# An antibody Fv against a cyclophilin TM1367-like protein

A tryptophan on a β-strand was the most distinctive residue of this site, sharing the surface with a methionine, a second tryptophan and several charged side chains. The target was a cyclophilin TM1367-like domain-containing protein from Oceanospirillaceae, and the binder was an antibody Fv. Every structure and every shift in binding described here was computed, and none was checked by measurement.

Target sequence: MNMLSVRINEQQVRLVLRNNQIARAIADIVPFKARVRRWGDTLMFDCPLPVIPQTNIGETELSPGDVAFWSDGSSIIMGFGPTPLSSGREIRLAHPSTVWADALDDLAAFADIRTGCEVEVDLETDLKHSPVKTASGQ

Starting design: VH: EVQLLESGGGLVQPGGSLRLSCAASGLDFDWYAMTWVRQAPGKGLEWVSGIFASSGRIYYADSVKGRFTISRDNSKNTLYLQMNSLRAEDTAVYYCAKADFELLPLDYWGQGTLVTVSS VL: DIQMTQSPSSLSASVGDRVTITCRSSQGINEAVAWYQQKPEKAPQSLIYAADKLQSGVPSRFSGSGSGTDFTLTISNLQPEDFATYYCQQTYRVRSTFGGGTKVEIK

Predicted starting complex, target first:
Amino acid sequence: MNMLSVRINEQQVRLVLRNNQIARAIADIVPFKARVRRWGDTLMFDCPLPVIPQTNIGETELSPGDVAFWSDGSSIIMGFGPTPLSSGREIRLAHPSTVWADALDDLAAFADIRTGCEVEVDLETDLKHSPVKTASGQ
Amino acid sequence: EVQLLESGGGLVQPGGSLRLSCAASGLDFDWYAMTWVRQAPGKGLEWVSGIFASSGRIYYADSVKGRFTISRDNSKNTLYLQMNSLRAEDTAVYYCAKADFELLPLDYWGQGTLVTVSS
Amino acid sequence: DIQMTQSPSSLSASVGDRVTITCRSSQGINEAVAWYQQKPEKAPQSLIYAADKLQSGVPSRFSGSGSGTDFTLTISNLQPEDFATYYCQQTYRVRSTFGGGTKVEIK
Repeated sequence: MNMLSVRINEQQVRLVLRNNQIARAIADIVPFKARVRRWGDTLMFDCPLPVIPQTNIGETELSPGDVAFWSDGSSIIMGFGPTPLSSGREIRLAHPSTVWADALDDLAAFADIRTGCEVEVDLETDLKHSPVKTASGQ
Repeated sequence: EVQLLESGGGLVQPGGSLRLSCAASGLDFDWYAMTWVRQAPGKGLEWVSGIFASSGRIYYADSVKGRFTISRDNSKNTLYLQMNSLRAEDTAVYYCAKADFELLPLDYWGQGTLVTVSS
Repeated sequence: DIQMTQSPSSLSASVGDRVTITCRSSQGINEAVAWYQQKPEKAPQSLIYAADKLQSGVPSRFSGSGSGTDFTLTISNLQPEDFATYYCQQTYRVRSTFGGGTKVEIK
């Protein structure tokens, strides 16, 4: 099972990849860094794909844990609450986007992240195989 | 307050070139996508081109692709439109506009600059 | 590209009237519609976004509605300053498109 990690400041969320072209394309370019843009309770950041896969029109409303990709903007979107377009609690997107991964951790871990914070996306190891965190080991 | 000010319009012959500028103030320019929209005399609005804030990705209307080049200089808070191989149908008032979120919707507009392409 | 068909192209009305302008998209676009007002010799101004949300500073006599393919801008109690041209815009895709406009004139 392929997993990615998304780290912003001291927060980290693990992503489980879906079986689609977008997920494979993103996995092929990690690691990469970007700057997040906050819009309501969503974060968006550039994903530097060299070739953007052609896909069907995506979703404009996300379920909790959905991690989406906006093809027109070549951007990853993570939502954890309402946006300026929401009428209630729904995660309403400005642009149709394709869900390519599912967050294993609660995306609300990013609730205090502001525009301009650096994000790093990288491969994630299995929890059982994660490195032991020591000063000398990593 | 956000202010956008276009310049560079004028009279040009078919096949000629012009460069439009849009000076922005009152915003953190680096974080907003910018757009050109034009309006031919007595006609409606036509989206021309847009440029994303961070990725620098660029989109053009089919009517101008290959002839127009959008660019931005974030150090000068300025948006540009280089217009080459101009045609009579490019005659219009050209507006720059700021997107609220990555090219849509357009919440602040400049006053426009007139481009006239005539022999 | 997504086509936006706006109607009517013009209408005549008196101060105090209620006017309705419609816009139809060539495909479903959820609530991704903005409305603009343009007075002669002026740049457009944003009125409505997301089909029914009022821009800051816009009088409450303006309202928007619709979802999917059919959208409406309504002006209640028309005022002299409301005689202008109105445009809808699909905000669903980045290659955006405008409706053809509706000119609201004094009867």

Numbering runs sequentially along each chain, and binder residues are marked heavy or light. Each mutant was made from, and compared with, the best design so far, called the reference.

1. Heavy Glu102Asp + light Arg93Asp altered both CDR3 loops. The glutamate had rested against target Met44 and Trp70, while the arginine had touched target Ile57 and formed a salt bridge with target Asp72. The mutant ranked worse and was dropped. It could not be placed reliably on the target. Repulsion between light Asp93 and target Asp72 was plausible, but either swap could have been responsible.

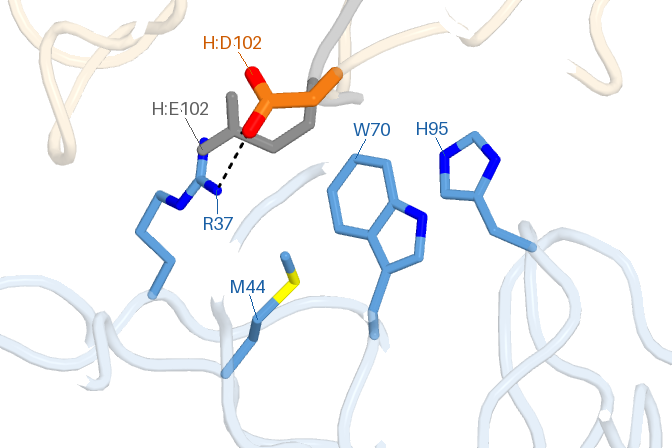
Heavy Glu102Asp is shown with the old side chain in gray, the new one in orange, and target Arg37, Met44, Trp70 and His95 in blue. Each close-up shows one of several predicted models, with close polar atoms joined by dashes; the discussion ignores those that don't recur across predictions.

2. Light Lys53Pro replaced a CDR-L2 lysine that lay against target Leu85. Predicted affinity fell, so the starting design remained the reference. No dependable model of the complex emerged, although proline restricts the backbone and may have distorted the loop.

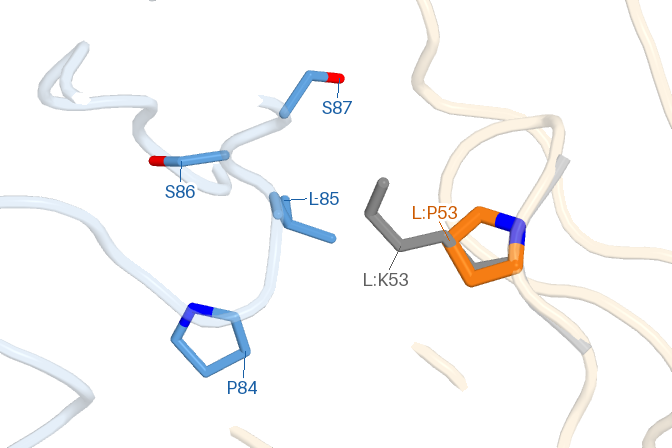
Light Lys53Pro is overlaid on the earlier design's pose, beside target Pro84, Leu85, Ser86 and Ser87.

3. Heavy Phe101Val + light Arg93Leu removed a CDR-H3 ring that contacted target Trp39, Met44, Ala94 and His95, along with the arginine that met target Ile57 and Asp72. The predicted effect was strongly negative, and the pair was discarded. The binding geometry was uncertain, and the loss of aromatic bulk could not be separated from the loss of charge.

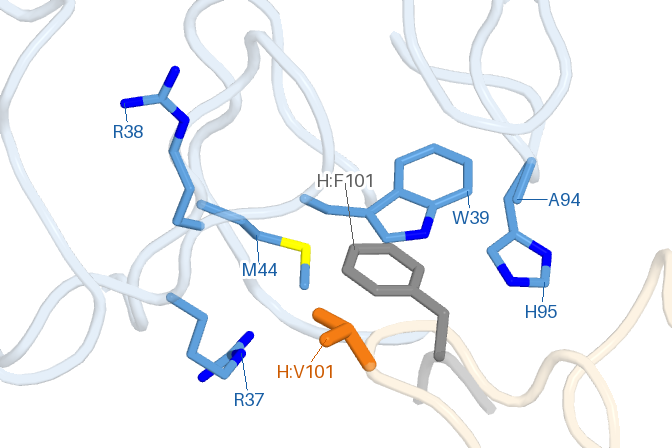
Heavy Phe101Val is shown among target Arg37, Trp39, Met44, Ala94 and His95.

4. Heavy Phe101Gly removed that same ring from target Trp39, Met44, Ala94 and His95, with no second swap. This mutant was expected to be a weaker binder and was not kept. Its contacts could not be assigned with confidence, but glycine probably left a hydrophobic surface uncovered and loosened the loop.

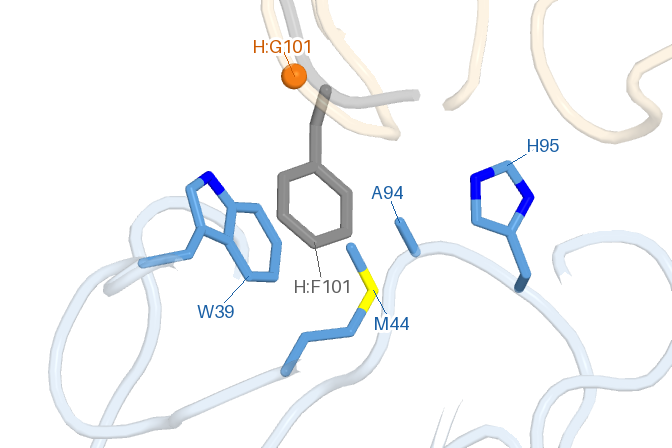
Heavy Phe101Gly appears with target Trp39, Met44, Ala94 and His95.

5. Heavy Ala53Ser added a hydroxyl to a CDR-H2 residue that had no lasting contact with the target. The mutant ranked better and became the reference. The serine made no lasting contact either, but CDR-H3 engaged differently: heavy Glu102 reached target Trp39, and heavy Leu103 reached target Trp39 and Leu85. Meanwhile, heavy Phe101 left target Trp39 and Ala94, and heavy Tyr59 stopped packing against target Asp72. The benefit therefore appeared to be indirect.

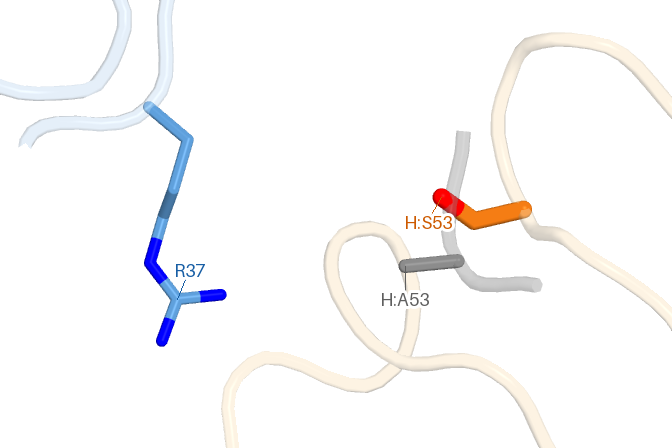
Heavy Ala53Ser is drawn with target Arg37.

6. Heavy Phe52His + light Lys53Phe changed a CDR-H2 ring lying on target Trp70 and Gly73, and the lysine beside target Leu85. The pair was predicted to destabilize the complex greatly and was rejected. No trustworthy pose was obtained. A smaller, more polar histidine may have suited target Trp70 poorly, but neither swap was tested alone.

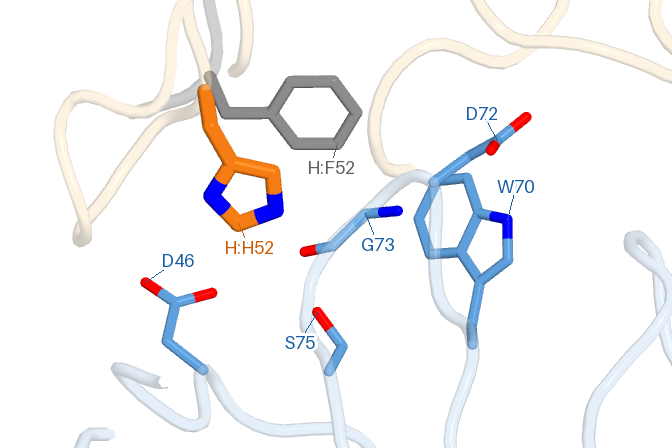
Heavy Phe52His is shown near target Asp46, Trp70, Asp72, Gly73 and Ser75.

7. Heavy Trp31Tyr exchanged aromatics in CDR-H1, where tryptophan had covered target Arg35, Val36, Thr115 and Gly116 and made a backbone hydrogen bond to target Arg37. Predicted affinity was essentially unchanged, and the reference kept its tryptophan. Tyrosine preserved the hydrogen bond and the contacts with target Thr115 and Gly116, while CDR-H3 contacts rearranged. The smaller ring apparently sufficed.

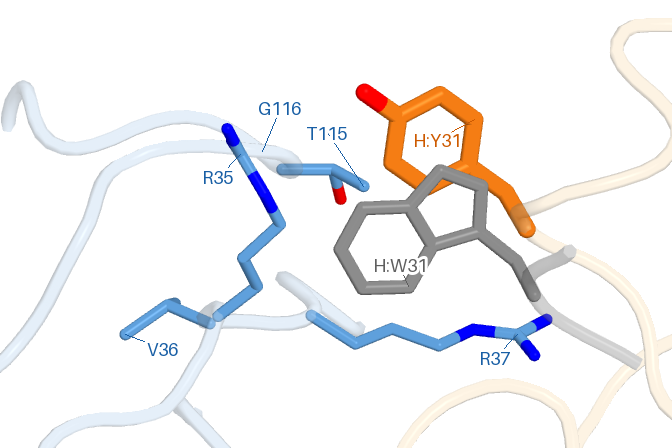
Heavy Trp31Tyr appears beside target Arg35, Val36, Arg37, Thr115 and Gly116.

8. Light Thr91Val put a methyl in place of a hydroxyl on a CDR-L3 residue whose backbone hydrogen-bonded to target His95. The predicted effect was negative, so threonine stayed. Valine only grazed target His95, and heavy Arg57 lost its packing against target Ile52. Since threonine and valine are similar in size, the hydroxyl may have helped hold the loop in position for that bond.

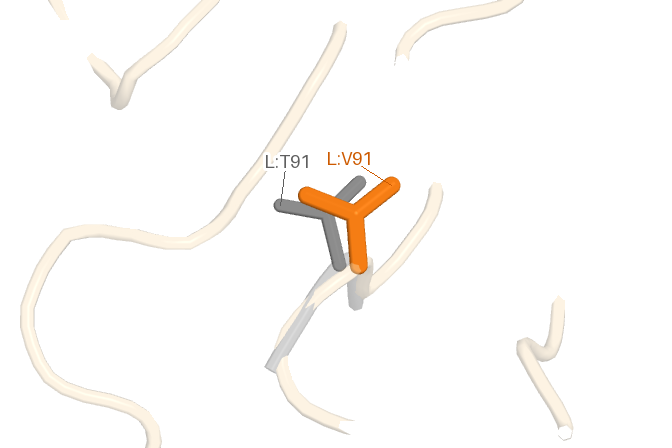
Light Thr91Val is shown with no target residue near enough to draw.

9. Heavy Arg57Asn + heavy Glu102Phe removed two charges. The CDR-H2 arginine had leaned on target Ile52 and Ser74, and the CDR-H3 glutamate had lain against target Trp39 and Met44, with a backbone hydrogen bond to target His95. Predicted affinity rose, and both swaps entered the reference. Phenylalanine kept the glutamate's contacts and added target Arg37, whereas asparagine only skimmed the surface. A ring plausibly suited tryptophan and methionine better than a carboxylate did, though the credit could not be divided between the swaps.

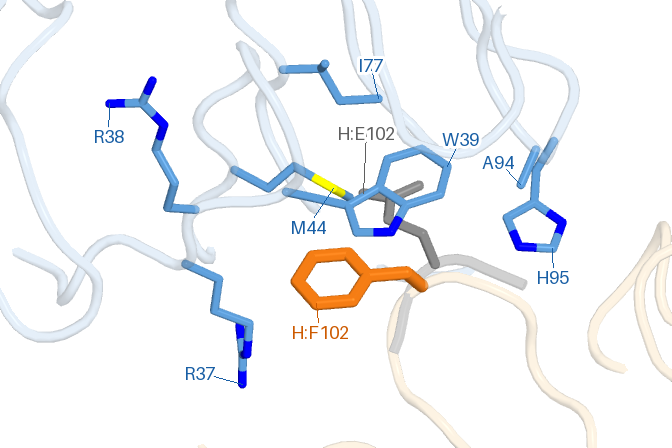
Heavy Glu102Phe is shown among target residues including Arg37, Trp39, Met44 and His95.

10. Heavy Phe29Asp placed an acid at a CDR-H1 position with no persistent target contact. The mutant ranked far better and took over as the reference. Aspartate also stayed clear of the target. Heavy Asp30 lost its salt bridge to target Arg35, and heavy Trp31 withdrew from target Arg35 and Val36. The loop may have changed shape, but the contacts did not explain the gain.

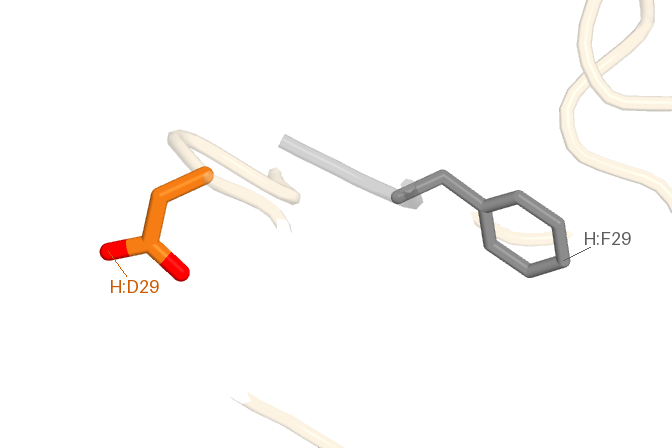
Heavy Phe29Asp is shown with the old binder overlaid on the new pose and no target residue close enough to draw.

11. Heavy Ser55Asn + heavy Leu103Asn replaced a CDR-H2 serine that brushed target Asp46, Gly73 and Ser74, and a CDR-H3 leucine seated on target Trp39 and Leu85. A weaker binder was expected, and neither swap was kept. Heavy Asn55 packed against target Asp46 and hydrogen-bonded to the backbone of target Gly73, but heavy Asn103 made only faint contact. The lost hydrophobic packing probably outweighed the new bond.

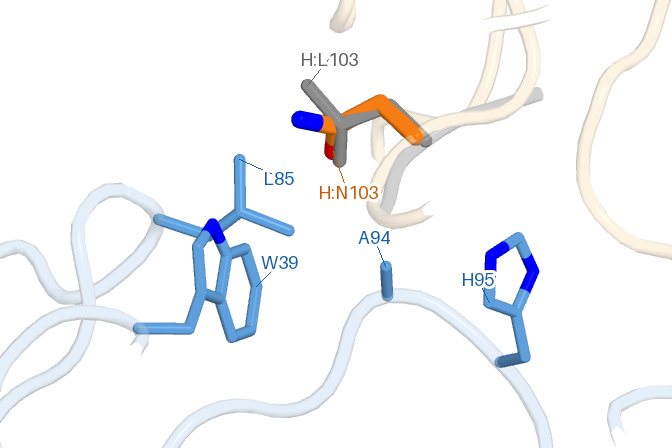
Heavy Leu103Asn appears with target Trp39, Leu85, Ala94 and His95.

12. Heavy Tyr59Trp + light Glu31Gly altered a CDR-H2 tyrosine that lay on target Asp72 and hydrogen-bonded to the target backbone at Ser71 and Asp72, and a CDR-L1 glutamate paired with target Arg92. The predicted effect was neutral, leaving the reference in place. Tryptophan retained the contacts with target Asp72. Glycine gave up the salt bridge, but light Asn30 formed new hydrogen bonds with target Arg92 and Leu93, which may have compensated.

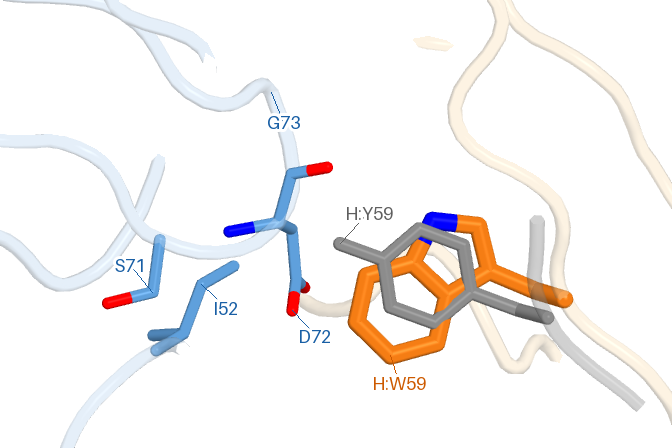
Heavy Tyr59Trp is drawn beside target Ile52, Ser71, Asp72 and Gly73.

13. Heavy Phe101Glu put a carboxylate where the ring now rested on target Arg37, Met44 and Trp70. Predicted affinity fell sharply, and phenylalanine was retained. The glutamate sat close to the like charge of target Asp46, while heavy Leu103 and Leu104 lost hold of target Leu85 and Trp70, respectively. Repulsion probably compounded the loss of the ring.

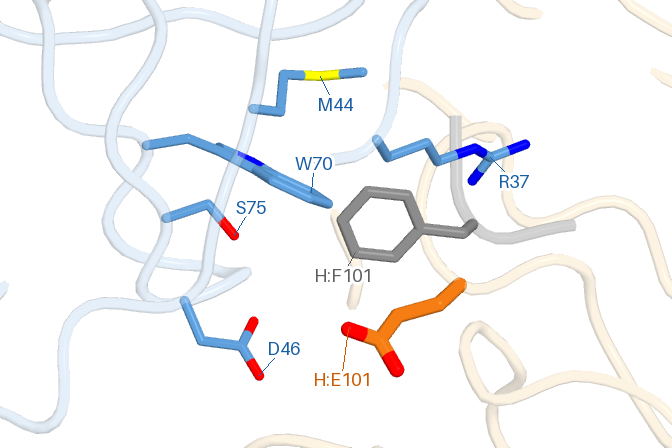
Heavy Phe101Glu is shown among target Arg37, Met44, Asp46, Trp70 and Ser75.

14. Heavy Asn57Val replaced the asparagine that skimmed target Ile52 and the stretch from Ser71 to Ser74. The mutant ranked about level with the reference and was not adopted. Valine settled against target Ile52, but this small hydrophobic contact seemed to count for little.

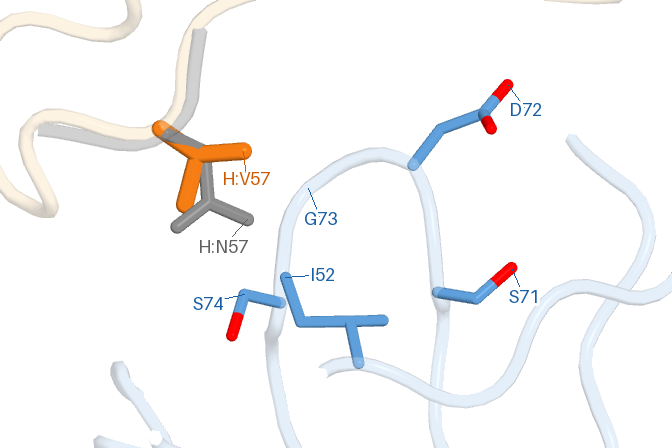
Heavy Asn57Val appears near target Ile52 and Ser71 through Ser74.

15. Light Arg93Gln neutralized the arginine that formed a salt bridge with target Asp72, hydrogen-bonded to target Asn56 and lay against target Pro96. The swap was predicted to destabilize the complex and was set aside. Glutamine kept only a glancing contact with target Asp72. This suggested a need for a long, positive side chain, consistent with mutants 1 and 3.

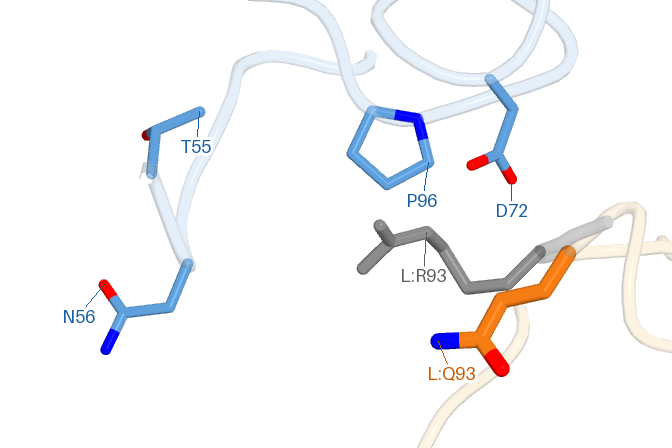
Light Arg93Gln is shown with target Thr55, Asn56, Asp72 and Pro96.

16. Heavy Phe101Leu + light Lys53Tyr changed the ring on target Arg37, Met44 and Trp70, and a lysine that by now hardly reached target Pro84 and Leu85. The mutant ranked far worse and was discarded. Leucine packed only against target Arg37, tyrosine hydrogen-bonded to the backbone of target Pro84, and light Glu31 lost its salt bridge to target Arg92. The missing ring was a likely cause, given mutants 4 and 13, although the tyrosine may have contributed.

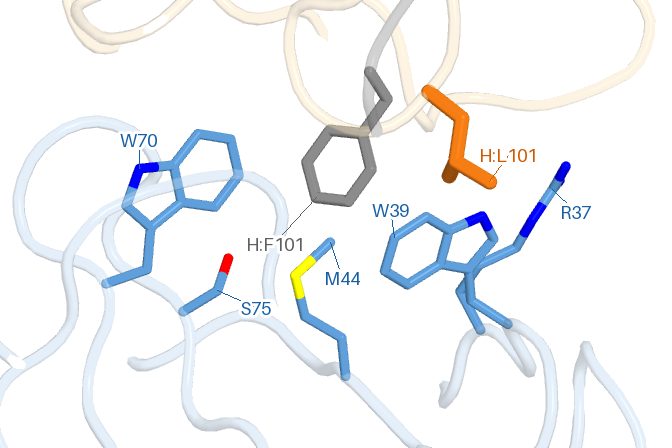
Heavy Phe101Leu is drawn among target Arg37, Trp39, Met44, Trp70 and Ser75.

The best design overall was mutant 10, carrying heavy Phe29Asp + Ala53Ser + Arg57Asn + Glu102Phe with an unchanged light chain. It ranked far better than the start, and its interface was modelled with confidence.

Final design: VH: EVQLLESGGGLVQPGGSLRLSCAASGLDDDWYAMTWVRQAPGKGLEWVSGIFSSSGNIYYADSVKGRFTISRDNSKNTLYLQMNSLRAEDTAVYYCAKADFFLLPLDYWGQGTLVTVSS VL: DIQMTQSPSSLSASVGDRVTITCRSSQGINEAVAWYQQKPEKAPQSLIYAADKLQSGVPSRFSGSGSGTDFTLTISNLQPEDFATYYCQQTYRVRSTFGGGTKVEIK

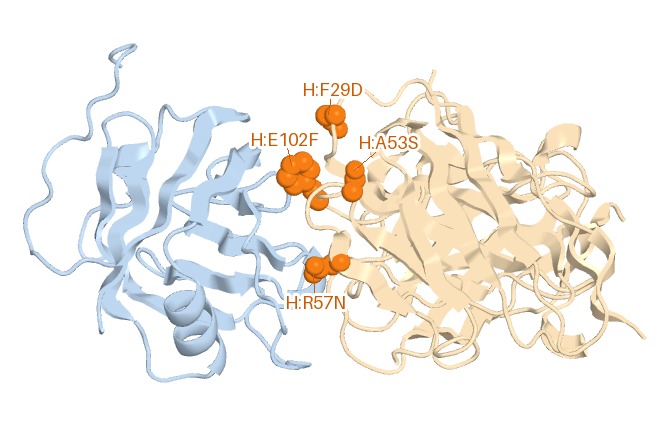
The whole final complex is shown with the target in pale blue, the binder in pale orange, and the side chains that differ from the start as orange spheres.

The predictions favored a hydrophobic CDR-H3 over target Trp39, Met44, Trp70 and Leu85. Phenylalanine at heavy 101 had the clearest support, while the evidence for heavy Phe102 and Leu103, and for heavy Phe52 in CDR-H2, came only from paired swaps. Around this core, they favored arginine at light 93 facing target Asp72 and threonine at light 91 near target His95. Aspartate at heavy 29 and serine at heavy 53 were preferred despite making no lasting target contact. Heavy 31 and 59 tolerated another aromatic, and heavy 57 accepted asparagine or valine. The changes to avoid, as predicted, were shrinking heavy 101 or making it acidic near target Asp46, removing the charge at light 93, placing proline at light 53 and, less certainly, making heavy 52 or 103 polar.